Designing a minibinder against a lytic transglycosylase

An arginine sits on a helix of our target, a lytic transglycosylase from Erythrobacteraceae, carrying a positive charge at the end of a long stem. Much of the remaining site is hydrophobic. What should an 86-residue minibinder set against such a surface? All structures and binding outcomes here are computed predictions, not measured results.

The target, possibly one domain of the protein: MPITLSTALAALLLAPSAVPPEDAPAPITDLAQLPITEATAPRCAIAFAIVSQWQQEGDPRGQGWPDMQTGGAREFFVQAMAALMDAQRLDRSALLGVVARESERLQADGDDRIGAMMPACLSIKQAAGL

The starting binder: NAASMSIDEIVDFILDQAEEILKDDPELKAKMRKRLRRKLRRKAAASGKKRPSKMEILEAVLEVAEESGLDGEEALELLAMALFSL

Modelled complex:
Amino acid sequence: MPITLSTALAALLLAPSAVPPEDAPAPITDLAQLPITEATAPRCAIAFAIVSQWQQEGDPRGQGWPDMQTGGAREFFVQAMAALMDAQRLDRSALLGVVARESERLQADGDDRIGAMMPACLSIKQAAGL
Amino acid sequence: NAASMSIDEIVDFILDQAEEILKDDPELKAKMRKRLRRKLRRKAAASGKKRPSKMEILEAVLEVAEESGLDGEEALELLAMALFSL
Repeated sequence: MPITLSTALAALLLAPSAVPPEDAPAPITDLAQLPITEATAPRCAIAFAIVSQWQQEGDPRGQGWPDMQTGGAREFFVQAMAALMDAQRLDRSALLGVVARESERLQADGDDRIGAMMPACLSIKQAAGL
Repeated sequence: NAASMSIDEIVDFILDQAEEILKDDPELKAKMRKRLRRKLRRKAAASGKKRPSKMEILEAVLEVAEESGLDGEEALELLAMALFSL
């Protein structure tokens, strides 16, 4: 049985090249990468921002909800985003990318999804004292 | 409505609504106005547009907040105000 240089090279090439990146995994880019328990508050905050835009534009989809400008929804957004940045080690640019992707997803899922979320989201905001 | 606002109108709208965040500091407000106007003009010019997109406005708000020494919570408050109002 010949022990050849090719055998030694194959063993070297099969060795993991180093797995130190698992010690510091890459930050998320999308809320879909998170468990529901971690994604819910940020997703609610983004839904509030979308409802605020509807209210500013006079869109009927914004009717029937509290005023997003004055009812603590902006404060909820700040708290939810600060917690997300801390837990997921996001800088502000990465946070803005996450917000943009989730906003696009929520709006692509149709008008009824945000409306269906709102009662639960408002309850969560109220439970936070807002 | 925000979709028809010029760059100068966008800047004034954001900073006038942010008075509480800026702690009624007219020197800070003037500095941020100048920085935000410059950034928005540069972003619009780089894109070949007369005004920046909403995303470019939000990016500029965060950049100016950091450059002006606002802490993380203050920067997020400014972002939330812009996002909810524009």

The arginine is target R92. Binder helix 3 lies along it and target L96, while binder helix 4 crosses target F77 and V78 and reaches target S52 and Q69. Each step changes the working design, the best binder so far.

1. Binder L76 rests on target V78, M81, A82 and M85, binder E77 on target V78, and binder D71 grazes target R92. What follows from D71Y/L76G/E77Q? The variant ranks far worse. No reliable pose emerges; glycine removes a hydrophobic side chain and tends to loosen helices, making it a plausible culprit.

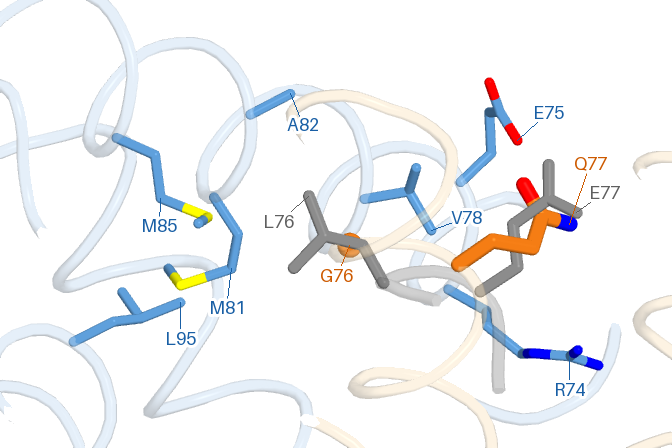
L76G/E77Q near target V78, M81 and M85, with old side chains gray, new ones orange and target residues blue. These views use one predicted model apiece and draw its polar contacts as dashes; the text goes by what most predictions agree on, which may be fewer bonds.

2. In binder helix 3, L58 brushes target L96 and E66 forms a salt bridge with target R92. How does L58I/E66Y fare? Computed binding goes down. I58 still only brushes, while Y66 lies against the arginine, which may suffer from losing a polar partner without replacement.

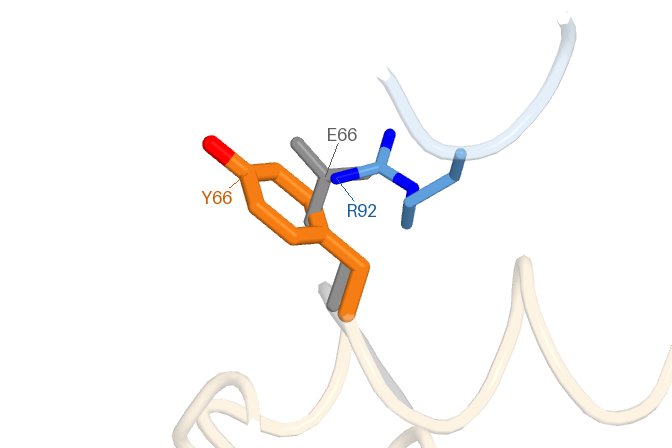
E66Y beside target R92.

3. Binder F84 occupies a pocket of target F48, A49, S52, M68, A73, R74 and F77. With binder L76 on the patch around target M81 and loop residue L70 skimming target R92, what does L70I/L76F/F84W do? It ranks worse. Both larger rings keep the old packing partners, but position 84 loses its backbone hydrogen bonds and helix 3 loses some contact with target L96, suggesting that extra bulk shifts the binder.

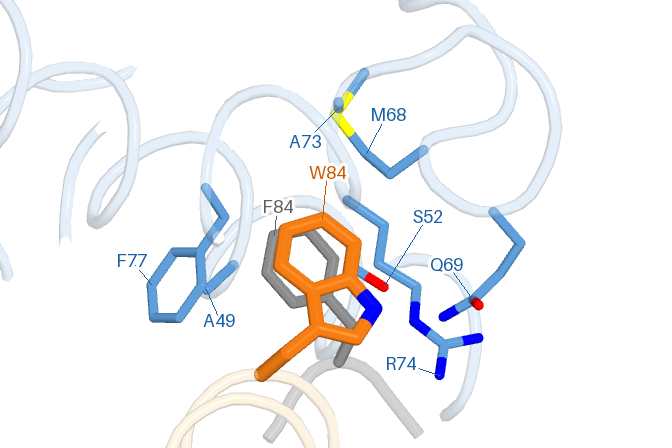
F84W among target A49, S52, M68 and F77.

4. Binder E59 and L62 meet target L96, L62 also meets target R92, and E73 grazes target V78. What about E59Y/L62Y/E73P? The ranking is about the same. The tyrosines keep those partners, so this face may tolerate rings, although binder S85 loses its hydrogen bond to target Q69. The working design stays.

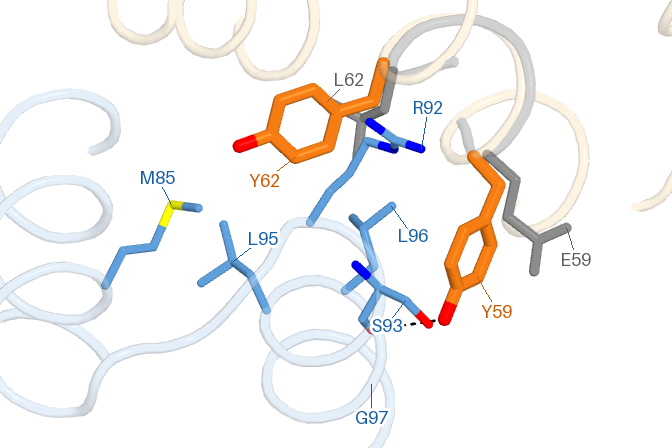
E59Y/L62Y facing target R92 and L96.

5. Take binder L62 and E73 again, with those same contacts, and add E19, off the interface in helix 1. Where does E19G/L62M/E73R land? It ranks better and becomes the working design. M62 keeps only target R92, while R73 lies on target V78 and forms a salt bridge with target E75. Swapping a like charge for an opposite one probably helps, though no change is isolated.

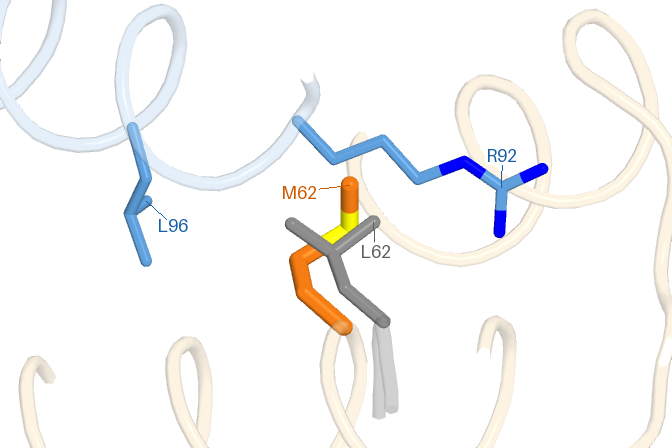
L62M near target R92 and L96.

6. Binder A80 and L83 lean on target F77, L83 also on target A49, and F84 fills its pocket. What comes of A80R/L83V/F84M? The calculation strongly disfavors it. It cannot be placed confidently; perhaps a bulky charge and two smaller side chains spoil the hydrophobic fit.

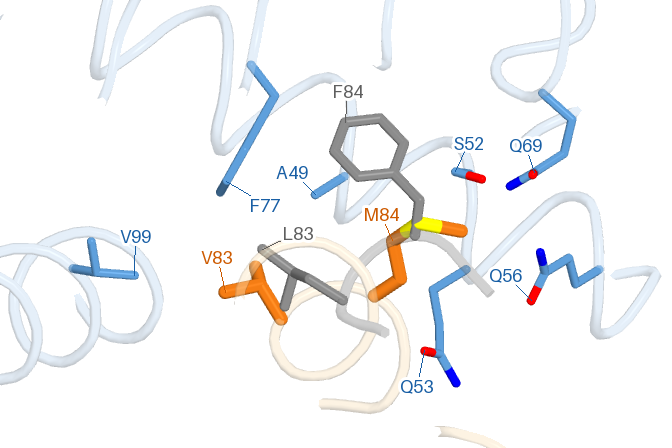
L83V/F84M with target A49, S52 and F77.

7. Binder A65 just reaches target R92, while binder L79 joins F84 against target F77. How is A65V/L79F/F84R received? Computed binding drops sharply. The pose is uncertain, but putting a charge into a largely nonpolar pocket is likely to be costly.

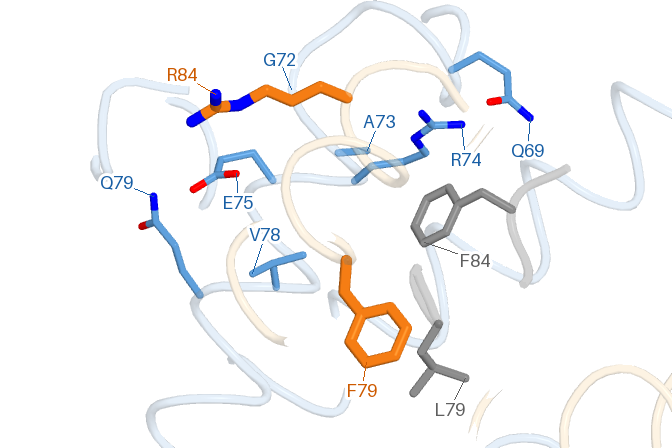
L79F/F84R laid onto the earlier design's pose, near target Q69, R74 and V78.

8. Binder E66 pairs with target R92, A75 rests against that arginine, and S85 hydrogen-bonds to target Q56 and Q69. What happens with E66R/A75K/S85G? The result ranks worse. R66 brings positive charge near the arginine, K75 has no steady partner, and G85 hardly reaches the glutamines. Repulsion and lost hydrogen bonds may both contribute.

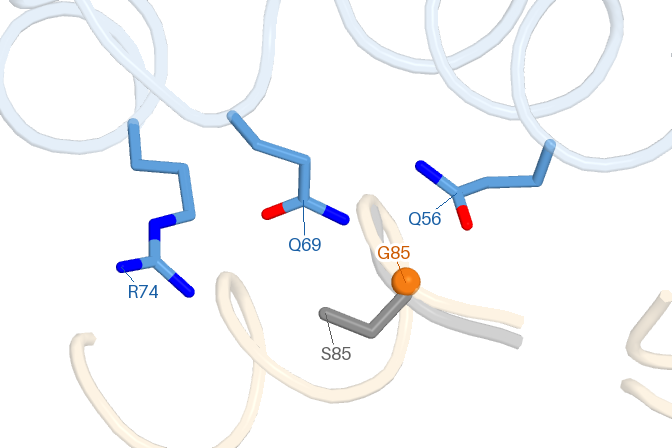
S85G beside target Q56 and Q69.

9. With binder E66 bridging to target R92, L83 on target A49 and F77, and F84 in the pocket, what should we expect of E66L/L83A/F84L? It is heavily disfavored by the calculation. The salt bridge disappears, A83 loses target A49, and L84 misses target M68. Being hydrophobic may not suffice without the reach to fill the space.

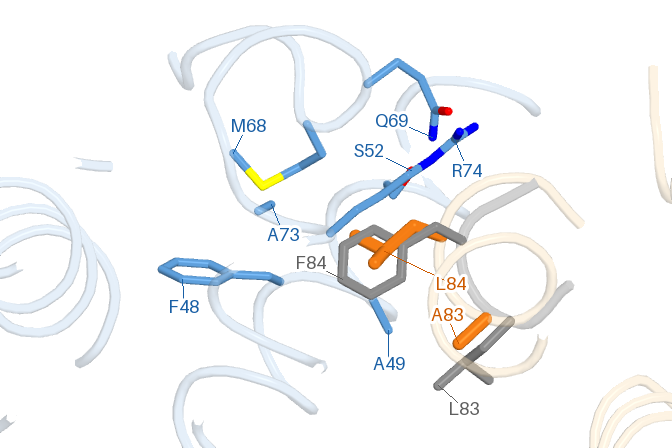
L83A/F84L among target F48, A49 and M68.

10. Binder A65 in helix 3 and G72 in helix 4 each make only glancing contact with target R92. What does A65S/G72I bring? Computed binding goes up, and this becomes the working design. S65 hydrogen-bonds to the arginine, and I72 packs against it and target M85. Together these seem to outweigh binder E66 trading its salt bridge for simple packing.

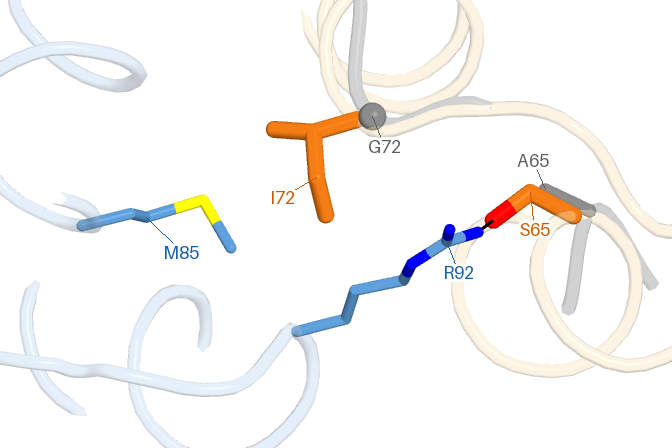
A65S/G72I with target M85 and R92.

11. Binder L58 now rests on target L96, L70 makes a backbone hydrogen bond with target R92, and L83 covers target A49 and F77. Where does L58R/L70V/L83Q rank? Far worse, with no dependable pose. Polar side chains replacing leucines at hydrophobic contacts are a likely cause.

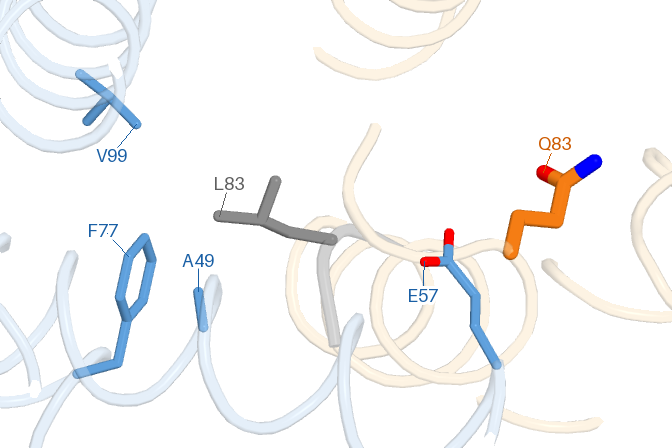
L83Q laid onto the earlier design's pose, near target A49 and F77.

12. Binder E59 touches target L96, S65 bonds to target R92, and S85 to target Q56 and Q69. What is the effect of E59L/S65E/S85Y? Computed binding falls steeply. L59 keeps its partner, but E65 retains only the backbone bond, Y85 merely leans on target Q69, and binder R73 loses its salt bridge. Small hydroxyl side chains may fit these spots better.

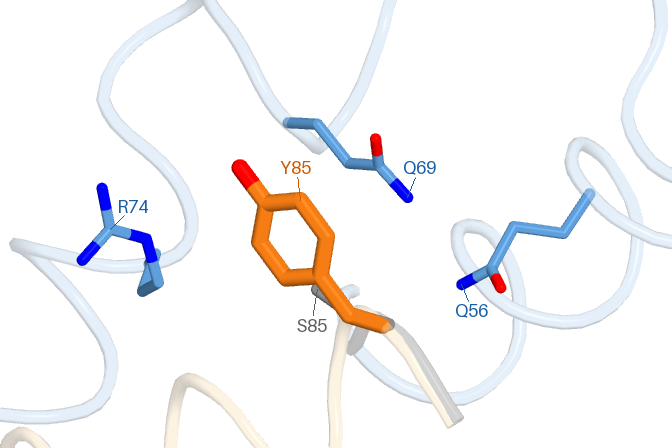
S85Y near target Q56, Q69 and R74.

13. Consider binder E59 on target L96, L76 on the patch around target M81, and A80 on target F77. How does E59R/L76F/A80M do? It ranks much worse. Without a trustworthy pose, we can only suspect that larger side chains crowd helix 4 off the surface.

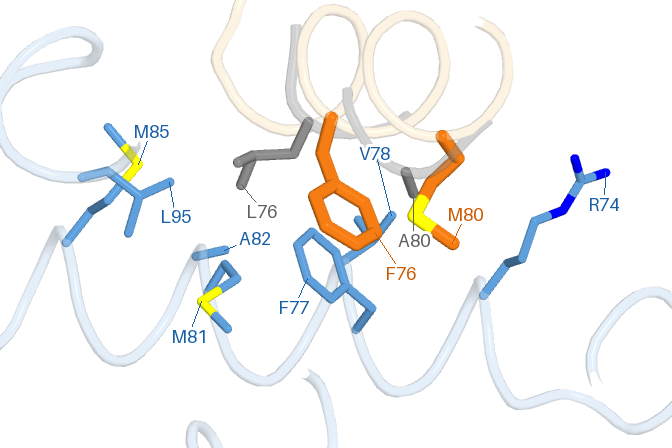
L76F/A80M laid onto the earlier design's pose, by target F77, M81 and M85.

14. Binder L70 has its backbone bond with target R92, and F84 its pocket. What do we get from L70K/F84V? A variant the calculation strongly disfavors. Its placement is unresolved; valine is probably too short for the pocket, and is also a poor helix former.

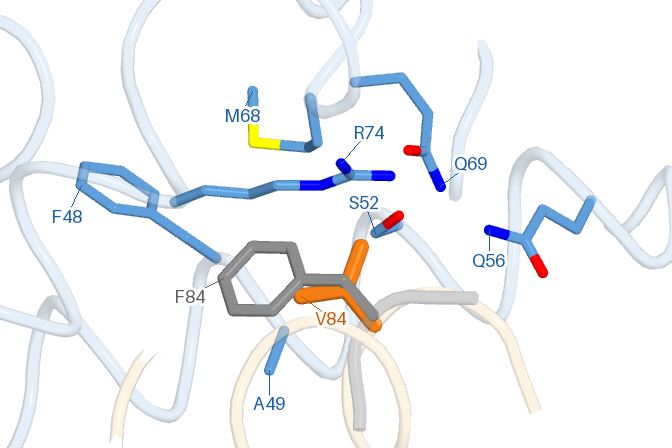
F84V with target F48, S52 and M68.

15. Binder E77 lies on target V78, and F84 reaches between target A49 and M68. What does E77L/F84W yield? Computed binding goes down. L77 keeps its partner and W84 even gains a hydrogen bond to the backbone of target M68. Yet binder L83 loses target A49 and S85 its bond to target Q69, so the larger ring may displace its neighbors.

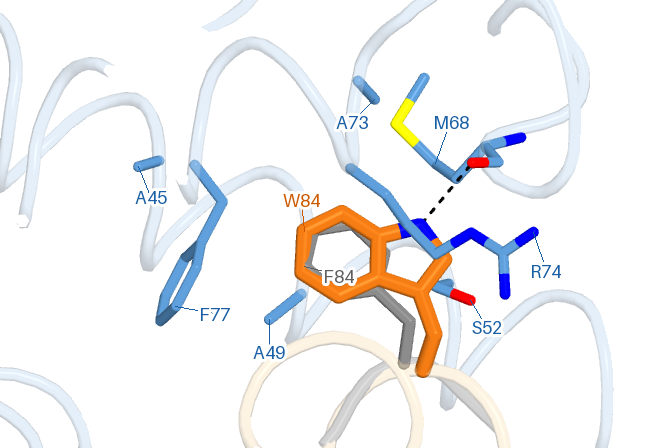
F84W among target A45, A49, M68 and F77.

16. Beyond the pocket-bound F84, the binder's terminal L86 brushes target Q56. How does F84D/L86S compare? It ranks far worse. No convincing complex appears, plausibly because aspartate is short and costly to strip of water.

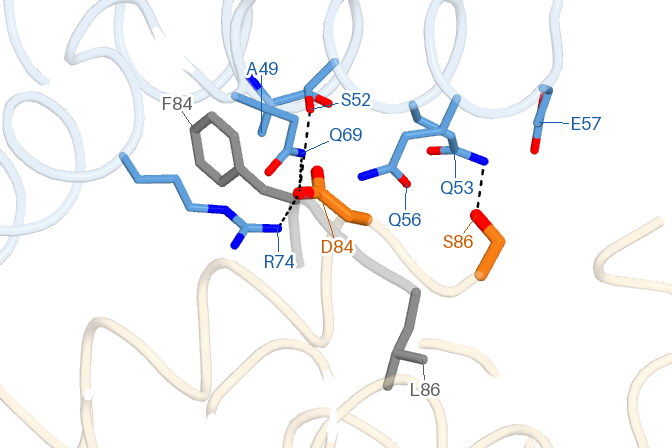
F84D/L86S near target A49, S52 and Q56.

17. Binder K54, in helix 3, grazes target Q53, while F84 sits in the pocket. What of K54R/F84R? The calculation disfavors it by a wide margin. R54 skims target Q107, and R84 packs only against target S52 and Q69. Since position 54 is peripheral, losing the pocket's hydrophobic walls is the likelier explanation.

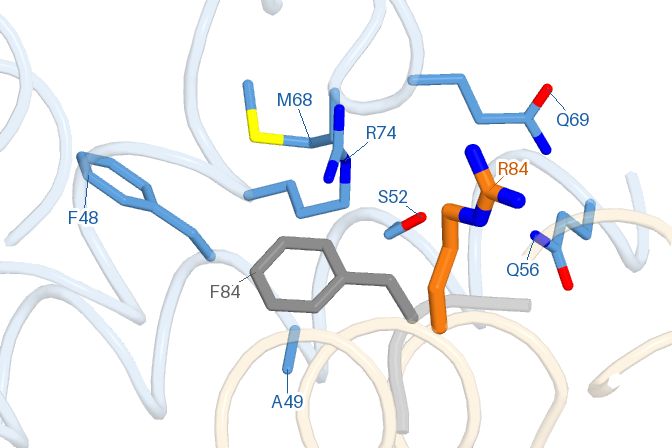
F84R with target F48, S52 and Q69.

18. Binder L58 meets target L96, and L76 spans target V78, M81, A82 and M85. Where does L58V/L76E leave us? Computed binding is much lower. V58 scarcely reaches its partner, E76 loses target V78 and M81, and binder R73 loses its salt bridge. An acid seems ill suited to this greasy patch.

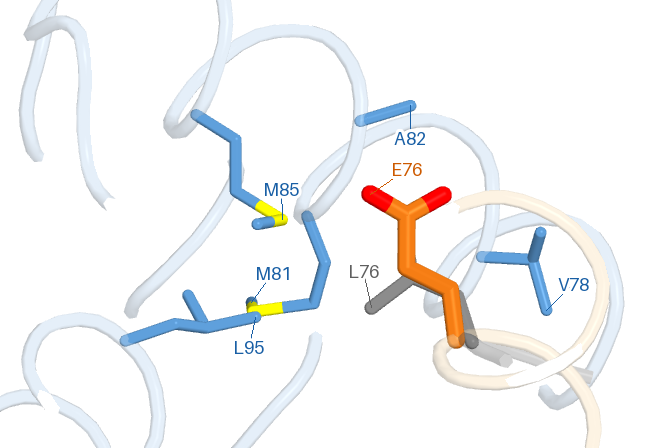
L76E against target V78, M81, A82 and M85.

The best design comes from step 10 and carries E19G/L62M/A65S/G72I/E73R. It ranks far better than the start, and its interface is predicted with confidence.

Its sequence: NAASMSIDEIVDFILDQAGEILKDDPELKAKMRKRLRRKLRRKAAASGKKRPSKMEILEAVMEVSEESGLDIREALELLAMALFSL

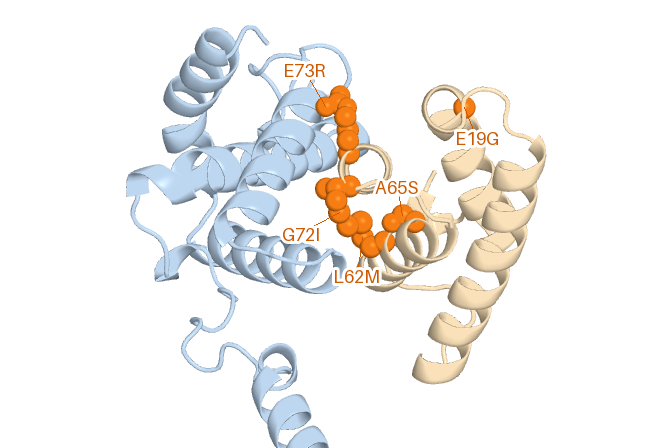
The final complex, with the target pale blue, the binder pale orange and side chains that differ from the start as orange spheres.

So what does this target want? The predictions favor a hydrophobic face on binder helix 4: L76 on the patch around target M81; L79, a small A80 and L83 against target F77; and F84 in the pocket. Every variant replacing L76, L83 or F84 ranks worse, though always alongside other changes. Binder helix 3 adds M55, L58 and E59 against target L96.

Around that core, the predictions favor surrounding target R92 with a small hydrogen-bonding side chain at binder position 65 and a hydrophobic one at 72. They also favor arginine at 73 opposite target E75, and serine at 85 beside target Q56 and Q69. They argue against charges on the hydrophobic contacts, positive charge beside target R92, and side chains larger or smaller than the core appears to fit.